# Side-chain substitutions in a nanobody designed against ribosomal protein eL30

The nanobody covered a surface of large ribosomal subunit protein eL30, from Nitrososphaerota, formed by one face of a helix, the adjoining loop and strands, and a stretch near the C-terminus. Every structure and binding outcome described here was computed, and none came from measurement.

Target sequence: MNIRKELEVISRTGKVTLGFRQSYLSLLNGKSKLVLLAKNCPSNIEKRIYMASKMVGVPIIKTELSSNEIGYILGKPFRVSTLTVLDPGSSNILEEVAPEVE

Starting nanobody: DVQLVESGGGSVQAGGSLRLSCAASGKDSDFQVMGWFRQAPGKEREGVAAGHFFGTRKYYADSVKGRFTVSLDNAENTVYLQMNSLKPEDTALYYCAAQRFPRGSLGEAKYYDYWGQGTQVTVSS

Modelled complex:
């Protein structure tokens, strides 16, 4: 899957939370369907996100994209090390976590 | 600092059952995926079954579908493999493996960063 392409689609057609605080709150409120991490996400942030995701049962994908690249793709003037998907829109981003066997 | 410890292997007659377990322990054992691989003498290691601790994603090799069931205990960081209707061709060294972040197919060994030492399963005719 091309995560860059899927993030471009989400930015136009879907809904995401950006950054640690919004993502953490969204996870705990049961709104998030998937977490995406930048490859350079700080380890302390990654650990806190893992604990929240485990608690609420939301999978995490660690991307090959830097936080700068994610910010750029989403048209933001800041780095994005953490985001969650609320609505995939027209993207196929949730296929990374779809069942392979049923 | 991370250990995967398999148990439950042994010898059984064809048609029998075994239950394997693998517990993850140690610092930084925050795995999202655990699963089972096997290697018979003279063959390449192959994926058997795997699953996500807090998602719905599961994998089964075609050769074991309907006979083997993978299950995961999030609280205990443990993966199980219930093996029913065992056949001689199931004889192999069974490895527990884990990923912190899922990548690609759950059945491909190259995506697993952590491995146990293996437990022998022998199925006699």
């Amino acid at each position: 899957m091309n995560i860059r392409k899927e993030l471009e689609v989400i930015s136009r057609t879907g809904k995401v939370t950006l950054g640690f605080r919004q993502s953490y709150l969204s996870l705990l409120n049961g709104k998030s369907k998937l977490v995406l991490l930048a490859k350079n996400c700080p380890s302390n942030i990654e650990k806190r996100i893992y604990m929240a995701s485990k608690m609420v049962g939301v999978p995490i994908i660690k991307t090959e994209l830097s936080s700068n690249e994610i910010g750029y793709i989403l048209g933001k003037p800041f780095r994005v090390s953490t985001l969650t998907v609320l609505d995939p829109g027209s993207s196929n981003i949730l296929e990374e976590v779809a069942p392979e066997v049923e | 600092d991370v250990q995967l410890v398999e148990s439950g292997g042994g010898s059984v007659q064809a048609g029998g059952s075994l239950r394997l377990s693998c517990a993850a322990s140690g610092k930084d054992s925050d795995f999202q995926v655990m699963g089972w691989f096997r290697q018979a003498p003279g063959k390449e290691r192959e994926g058997v079954a795997a699953g996500h601790f807090f998602g719905t994603r599961k994998y089964y090799a075609d050769s074991v579908k309907g006979r083997f069931t993978v299950s995961l205990d999030n609280a205990e960081n443990t993966v199980y493999l219930q093996m029913n209707s065992l056949k001689p061709e199931d004889t192999a060294l069974y490895y527990c493996a884990a990923q912190r972040f899922p990548r690609g197919s759950l059945g491909e060994a190259k995506y697993y960063d952590y491995w146990g030492q293996g437990t022998q399963v022998t199925v006699s005719s």

Residues are numbered sequentially along each chain, without an antibody numbering scheme. Each candidate carried one nanobody substitution and was compared with the reference, the best design up to that point.

1. Pro102 in CDR3, which only grazed target Ile60 and Ile61, was changed to Ile. The candidate ranked level with the reference and was not retained. The pose shifted, and Ile102 packed against both isoleucines and formed backbone hydrogen bonds with target Ile60 and Lys62. Unlike proline, isoleucine has a backbone NH to donate, but contacts lost elsewhere may have offset the benefit.

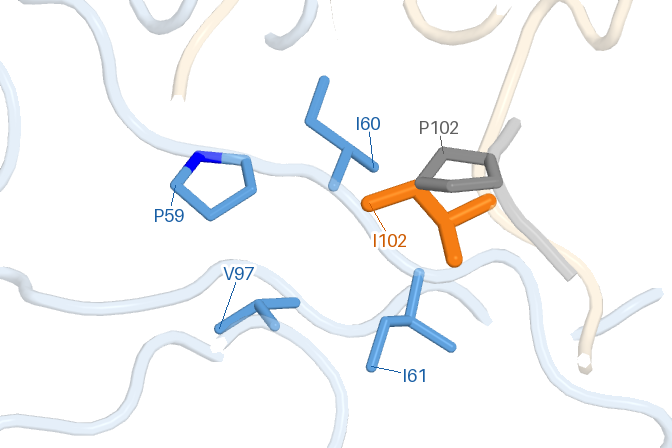
Pro102 to Ile near target Pro59, Ile60, Ile61 and Val97, with the old side chain gray, the new one orange and target residues blue. These views use one predicted model apiece and draw its polar contacts as dashes; the discussion ignores those that don't recur across predictions.

2. Thr56 to Pro replaced a CDR2 residue in marginal contact with target Pro99. Predicted affinity was higher, and the candidate became the reference. Pro56 packed on Pro99, although nanobody Arg57 lost its hydrogen bond to the backbone of target Glu96. The ring probably supplied nonpolar contact and may have stiffened the loop.

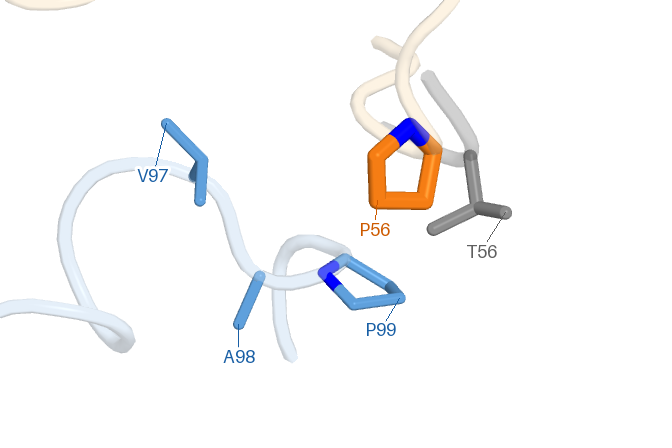
Thr56 to Pro beside target Val97, Ala98 and Pro99.

3. Gly55 in CDR2, with no stable target contact, was changed to Ile. The modelled interface improved, and the substitution was carried forward. Ile55 packed on target Pro59, and nanobody Arg57 gained contacts with target Ala98 and Pro99, while Pro56 lost its own. The new side chain likely covered nonpolar surface that glycine had left open.

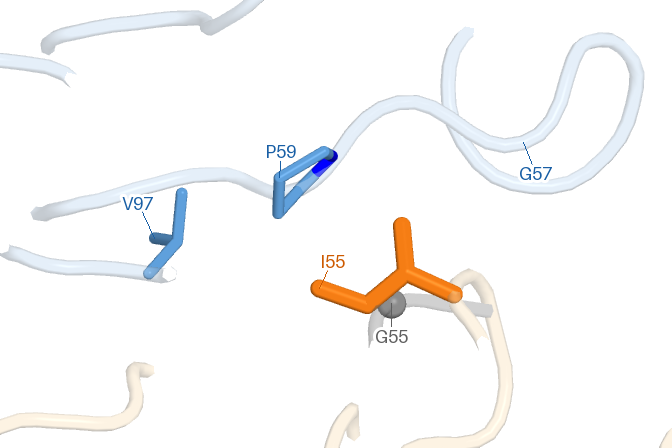
Gly55 to Ile with target Gly57, Pro59 and Val97.

4. His52 to Phe altered a CDR2 residue that packed on target Pro59. This candidate ranked far lower and was discarded. Phe52 lay against target Ala98 instead, and nanobody Phe31, Phe54 and Arg57 each lost a contact. The site may need the smaller size or the polar ring nitrogens of histidine.

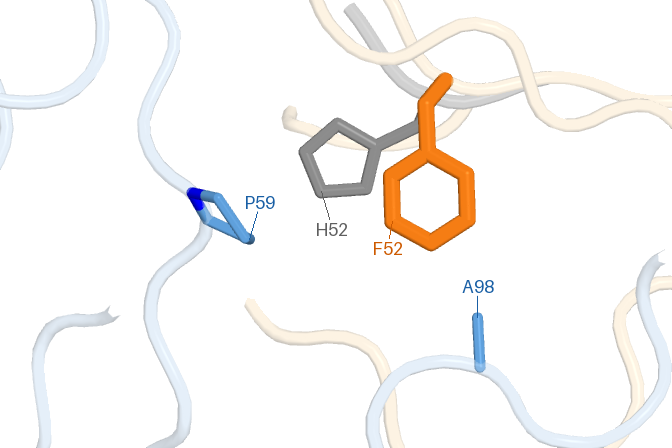
His52 to Phe next to target Pro59 and Ala98.

5. Arg100 in CDR3, which formed a salt bridge with target Glu46, was replaced by Leu. A large predicted loss followed, and the reference stood. The complex could not be modelled with confidence. Leucine has neither the charge nor the reach of arginine, and either could have mattered beside Glu46.

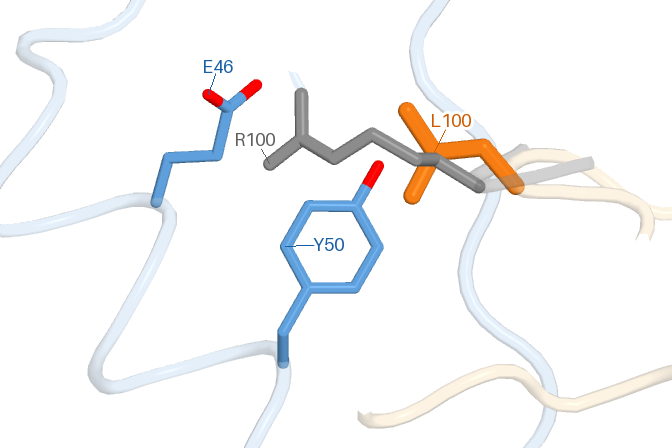
Arg100 to Leu with target Glu46 and Tyr50.

6. Gln99 to Val changed a CDR3 residue without a steady target contact. The result was a predicted gain, making this the new reference. Val99 also stayed clear of the target, but CDR1 rearranged its contacts. Asp30 and Gln32 gained hydrogen bonds involving backbone atoms with target Tyr50, and Asp30 paired with target Lys54. Nanobody Phe31 lost its bond to Tyr50, and Asp28 its salt bridge to target Lys47. The effect was presumably indirect, perhaps through the way the loops were supported.

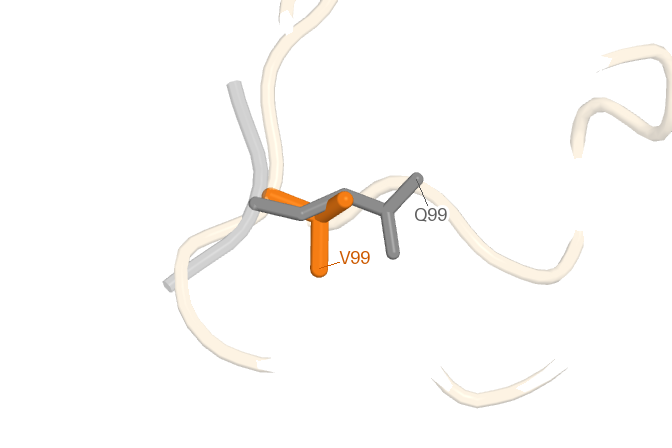
Gln99 to Val, with no target residue close enough to be drawn.

7. Phe54 in CDR2 was changed to Ile. Its ring had packed against target Tyr50, Ser53, Lys54, Gly57, Val58 and Ile60. The modelled interface deteriorated sharply, and Phe54 was kept. No reliable pose emerged, suggesting that a smaller, branched hydrophobe could not fill the space between the target's helix and strand.

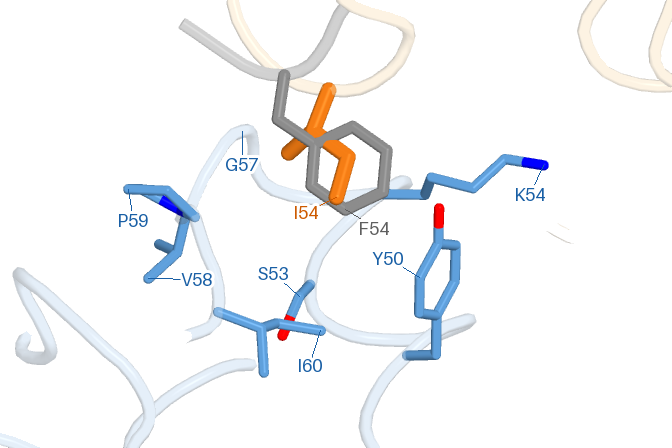
Phe54 to Ile among target Tyr50, Ser53, Lys54 and Gly57 through Ile60.

8. Arg57 to Leu replaced a CDR2 residue that hydrogen-bonded to the backbone of target Glu96 and packed on Val97. Predicted affinity was lower, so the reference was unchanged. Leu57 touched target Ala98 instead, and the salt bridge between nanobody Asp30 and target Lys54 disappeared. A long, positive hydrogen-bond donor probably suited this acidic stretch better.

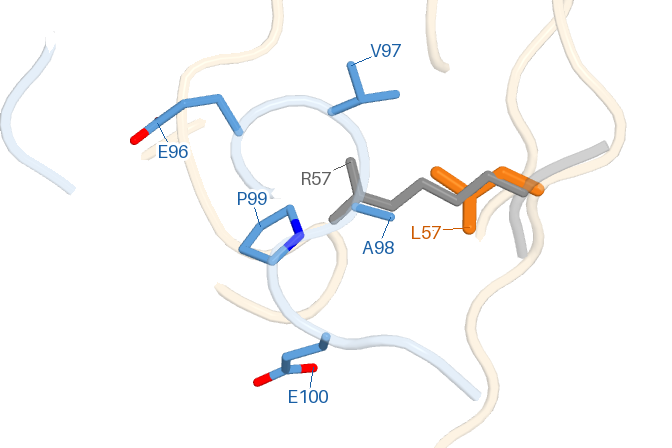
Arg57 to Leu along target Glu96 through Glu100.

9. Ile55, by now packed on target Pro59 and Val97, was changed to Thr. The ranking was essentially unchanged, and isoleucine stayed. Thr55 kept only the Pro59 contact, while nanobody Arg57 gained one with target Pro99. Both side chains branch at the beta carbon, so that shape may have mattered more than hydrophobic bulk.

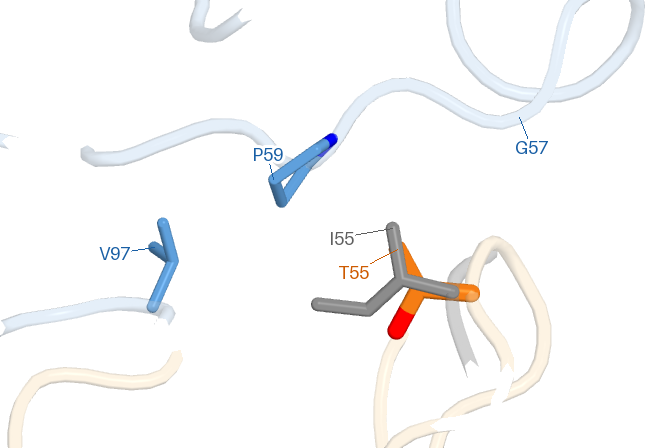
Ile55 to Thr with target Gly57, Pro59 and Val97.

10. Phe54 to Gln put a polar amide in place of the ring lying between target Tyr50 and Ile60. Predicted affinity was much lower, and the substitution was dropped. As with isoleucine, the binding mode was left uncertain. Together, the two results suggested a need for a broad aromatic face.

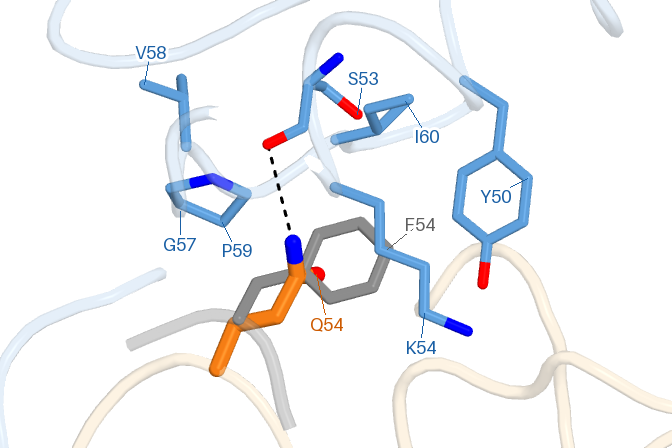
Phe54 to Gln among target Tyr50, Ser53, Lys54 and Gly57 through Ile60.

11. Tyr59 in CDR2, which brushed target Glu100, was reduced to Gly. There was neither a predicted gain nor a loss, and the reference remained. Gly59 lay loosely beside target Val101. Nanobody Asp62 gained a hydrogen bond involving the backbone with target Glu102, though this brought like charges together. The tyrosine ring apparently contributed little at this edge.

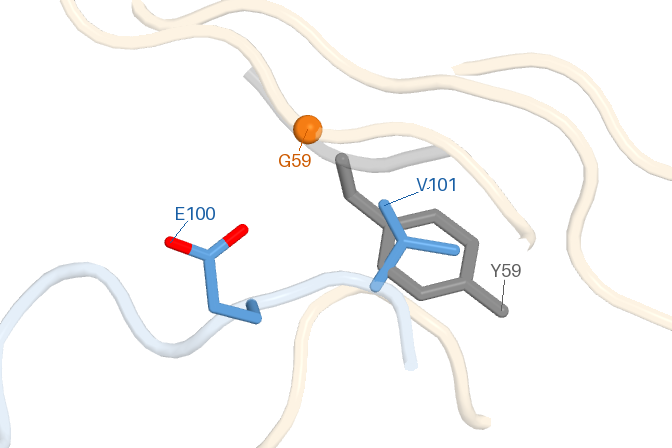
Tyr59 to Gly near target Glu100 and Val101.

12. Ile55 to Leu exchanged the residue on target Pro59 and Val97 for its isomer. The candidate ranked far below the reference and was set aside. Its placement on the target was unreliable. Since threonine had been tolerated, moving the branch one carbon outward may have crowded the site or altered the loop.

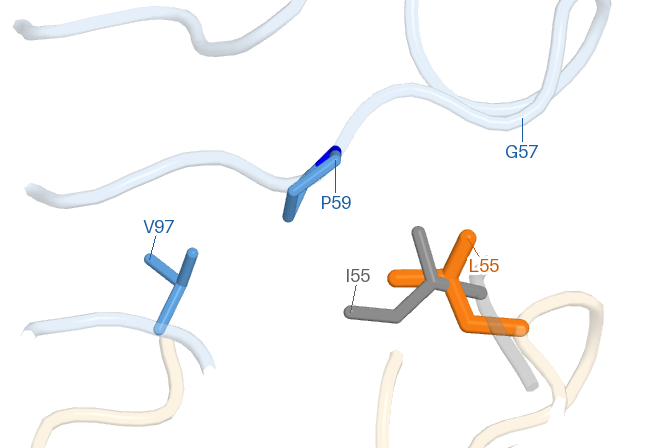
Ile55 to Leu with target Gly57, Pro59 and Val97.

13. His52, still resting on target Pro59, was replaced by Tyr. The modelled interface deteriorated markedly, and histidine was retained. Tyr52 touched both Pro59 and target Ala98, but the pose shifted and nanobody Phe54 lost contact with target Ser53, Gly57 and Val58. Both larger rings tried at position 52 had thus disturbed Phe54, which pointed to a size limit.

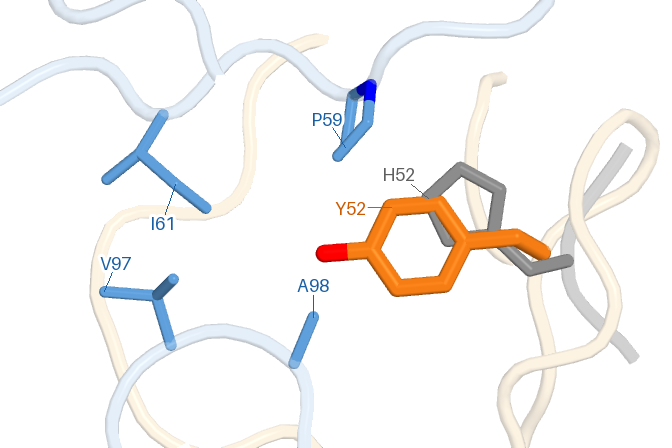
His52 to Tyr with target Pro59, Ile61, Val97 and Ala98.

14. Gln32 in CDR1 was changed to Met. It had packed on and hydrogen-bonded with target Tyr50 and Ile60, in the latter case through the target's backbone. The predicted loss was large, and the candidate was rejected. No dependable pose was obtained. Methionine is similar in length but lacks the amide, so the bond to Ile60 was probably important.

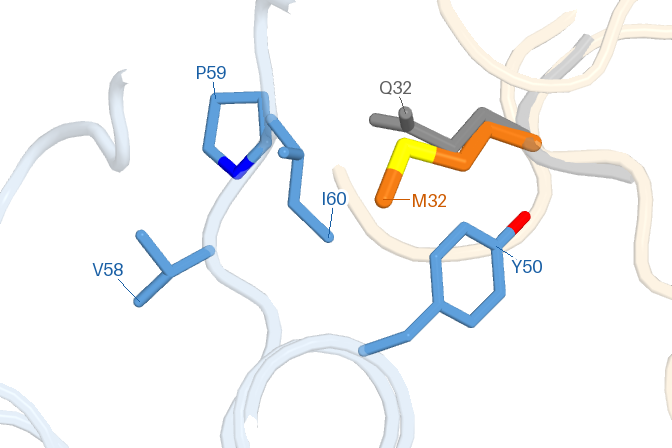
Gln32 to Met, laid onto the reference pose, with target Tyr50, Val58, Pro59 and Ile60.

15. Phe101 to Tyr added a hydroxyl to a CDR3 ring packed against target Leu37, Glu46, Tyr50, Ile60 and Lys62. Predicted affinity was about the same, and the substitution was not adopted. Tyr101 preserved this packing and added a hydrogen bond to Glu46. That bond may only have repaid the cost of removing water from the hydroxyl.

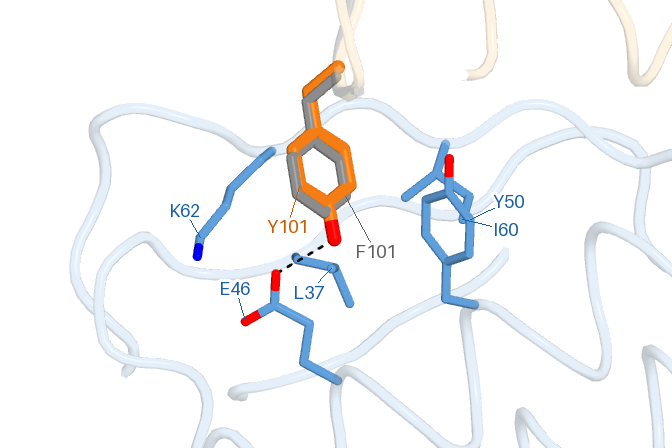
Phe101 to Tyr among target Leu37, Glu46, Tyr50, Ile60 and Lys62.

16. Arg103 in CDR3, only lightly touching target Glu96, was shortened to Ala. The candidate ranked much lower and was not kept. Ala103 remained marginal, and nanobody Arg100 regained its salt bridge with target Glu46, but the CDR1 contacts acquired in candidate 6 were lost. The local contacts did not explain so large an effect; loop support or longer-range charge attraction may have contributed.

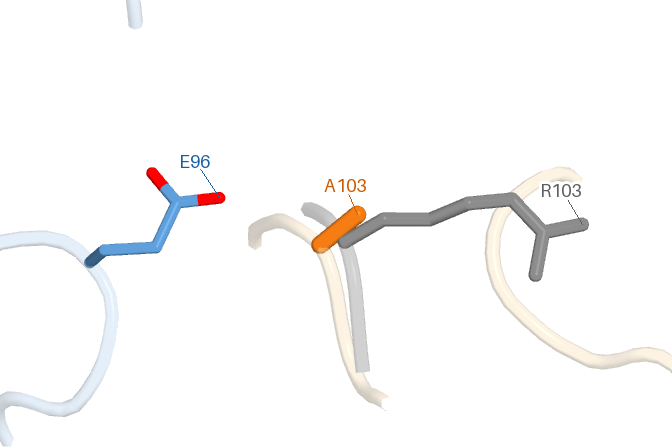
Arg103 to Ala near target Glu96.

17. Asp30 to Glu lengthened a CDR1 residue that had a backbone hydrogen bond with target Tyr50 and a salt bridge with target Lys54. The outcome was a predicted loss, and aspartate stayed. Glu30 made the same interactions, so the contacts gave no explanation, though a more flexible side chain may cost more to hold in place.

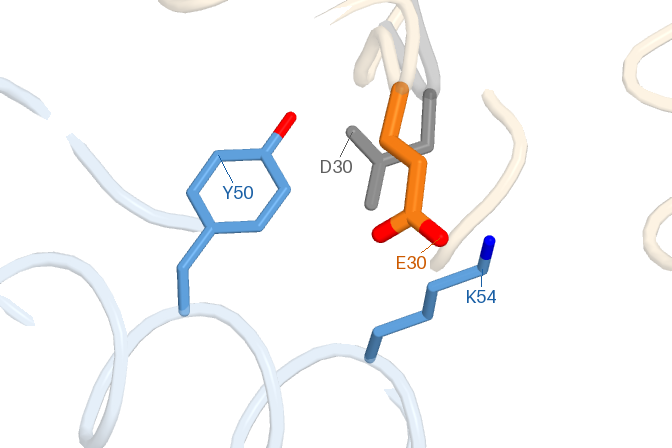
Asp30 to Glu with target Tyr50 and Lys54.

The best design was candidate 6, which combined Thr56 to Pro, Gly55 to Ile and Gln99 to Val. It ranked far higher than the starting nanobody, and its interface was predicted with confidence.

Final nanobody: DVQLVESGGGSVQAGGSLRLSCAASGKDSDFQVMGWFRQAPGKEREGVAAGHFFIPRKYYADSVKGRFTVSLDNAENTVYLQMNSLKPEDTALYYCAAVRFPRGSLGEAKYYDYWGQGTQVTVSS

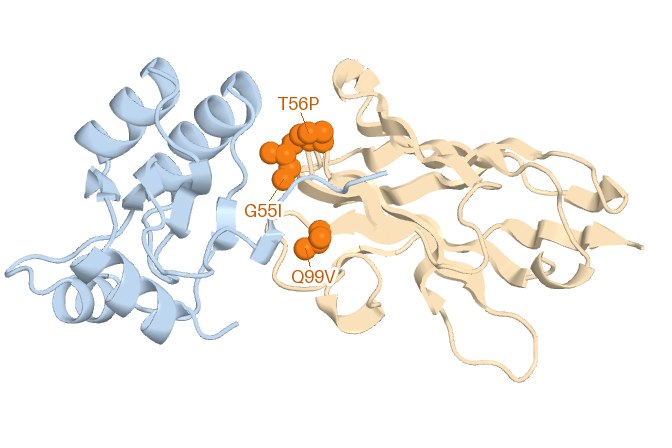
The final complex, with the target pale blue, the nanobody pale orange and the side chains that differ from the start as orange spheres.

The predictions favored two aromatic rings around target Tyr50 and Ile60: nanobody Phe54, and Phe or Tyr at 101. Nanobody Gln32 supplied an amide to the target's backbone, and Asp30 a short acid for target Lys54. Beside target Pro59, the nanobody fared best with histidine at 52 and beta-branched Ile or Thr at 55. Arginine was preferred at nanobody positions 57, 100 and 103, although Arg100 ultimately packed on target Tyr50 without a salt bridge and Arg103 made little contact. Pro56 and Val99 were favored despite having no steady target contact in the final model.

The predictions disfavored larger rings at nanobody position 52, nonaromatic residues at 54, leucine at 55, methionine at 32, glutamate at 30 and nonpolar replacements for the three arginines. Added hydrogen bonds alone, as with Tyr101 and Ile102, brought no predicted gain.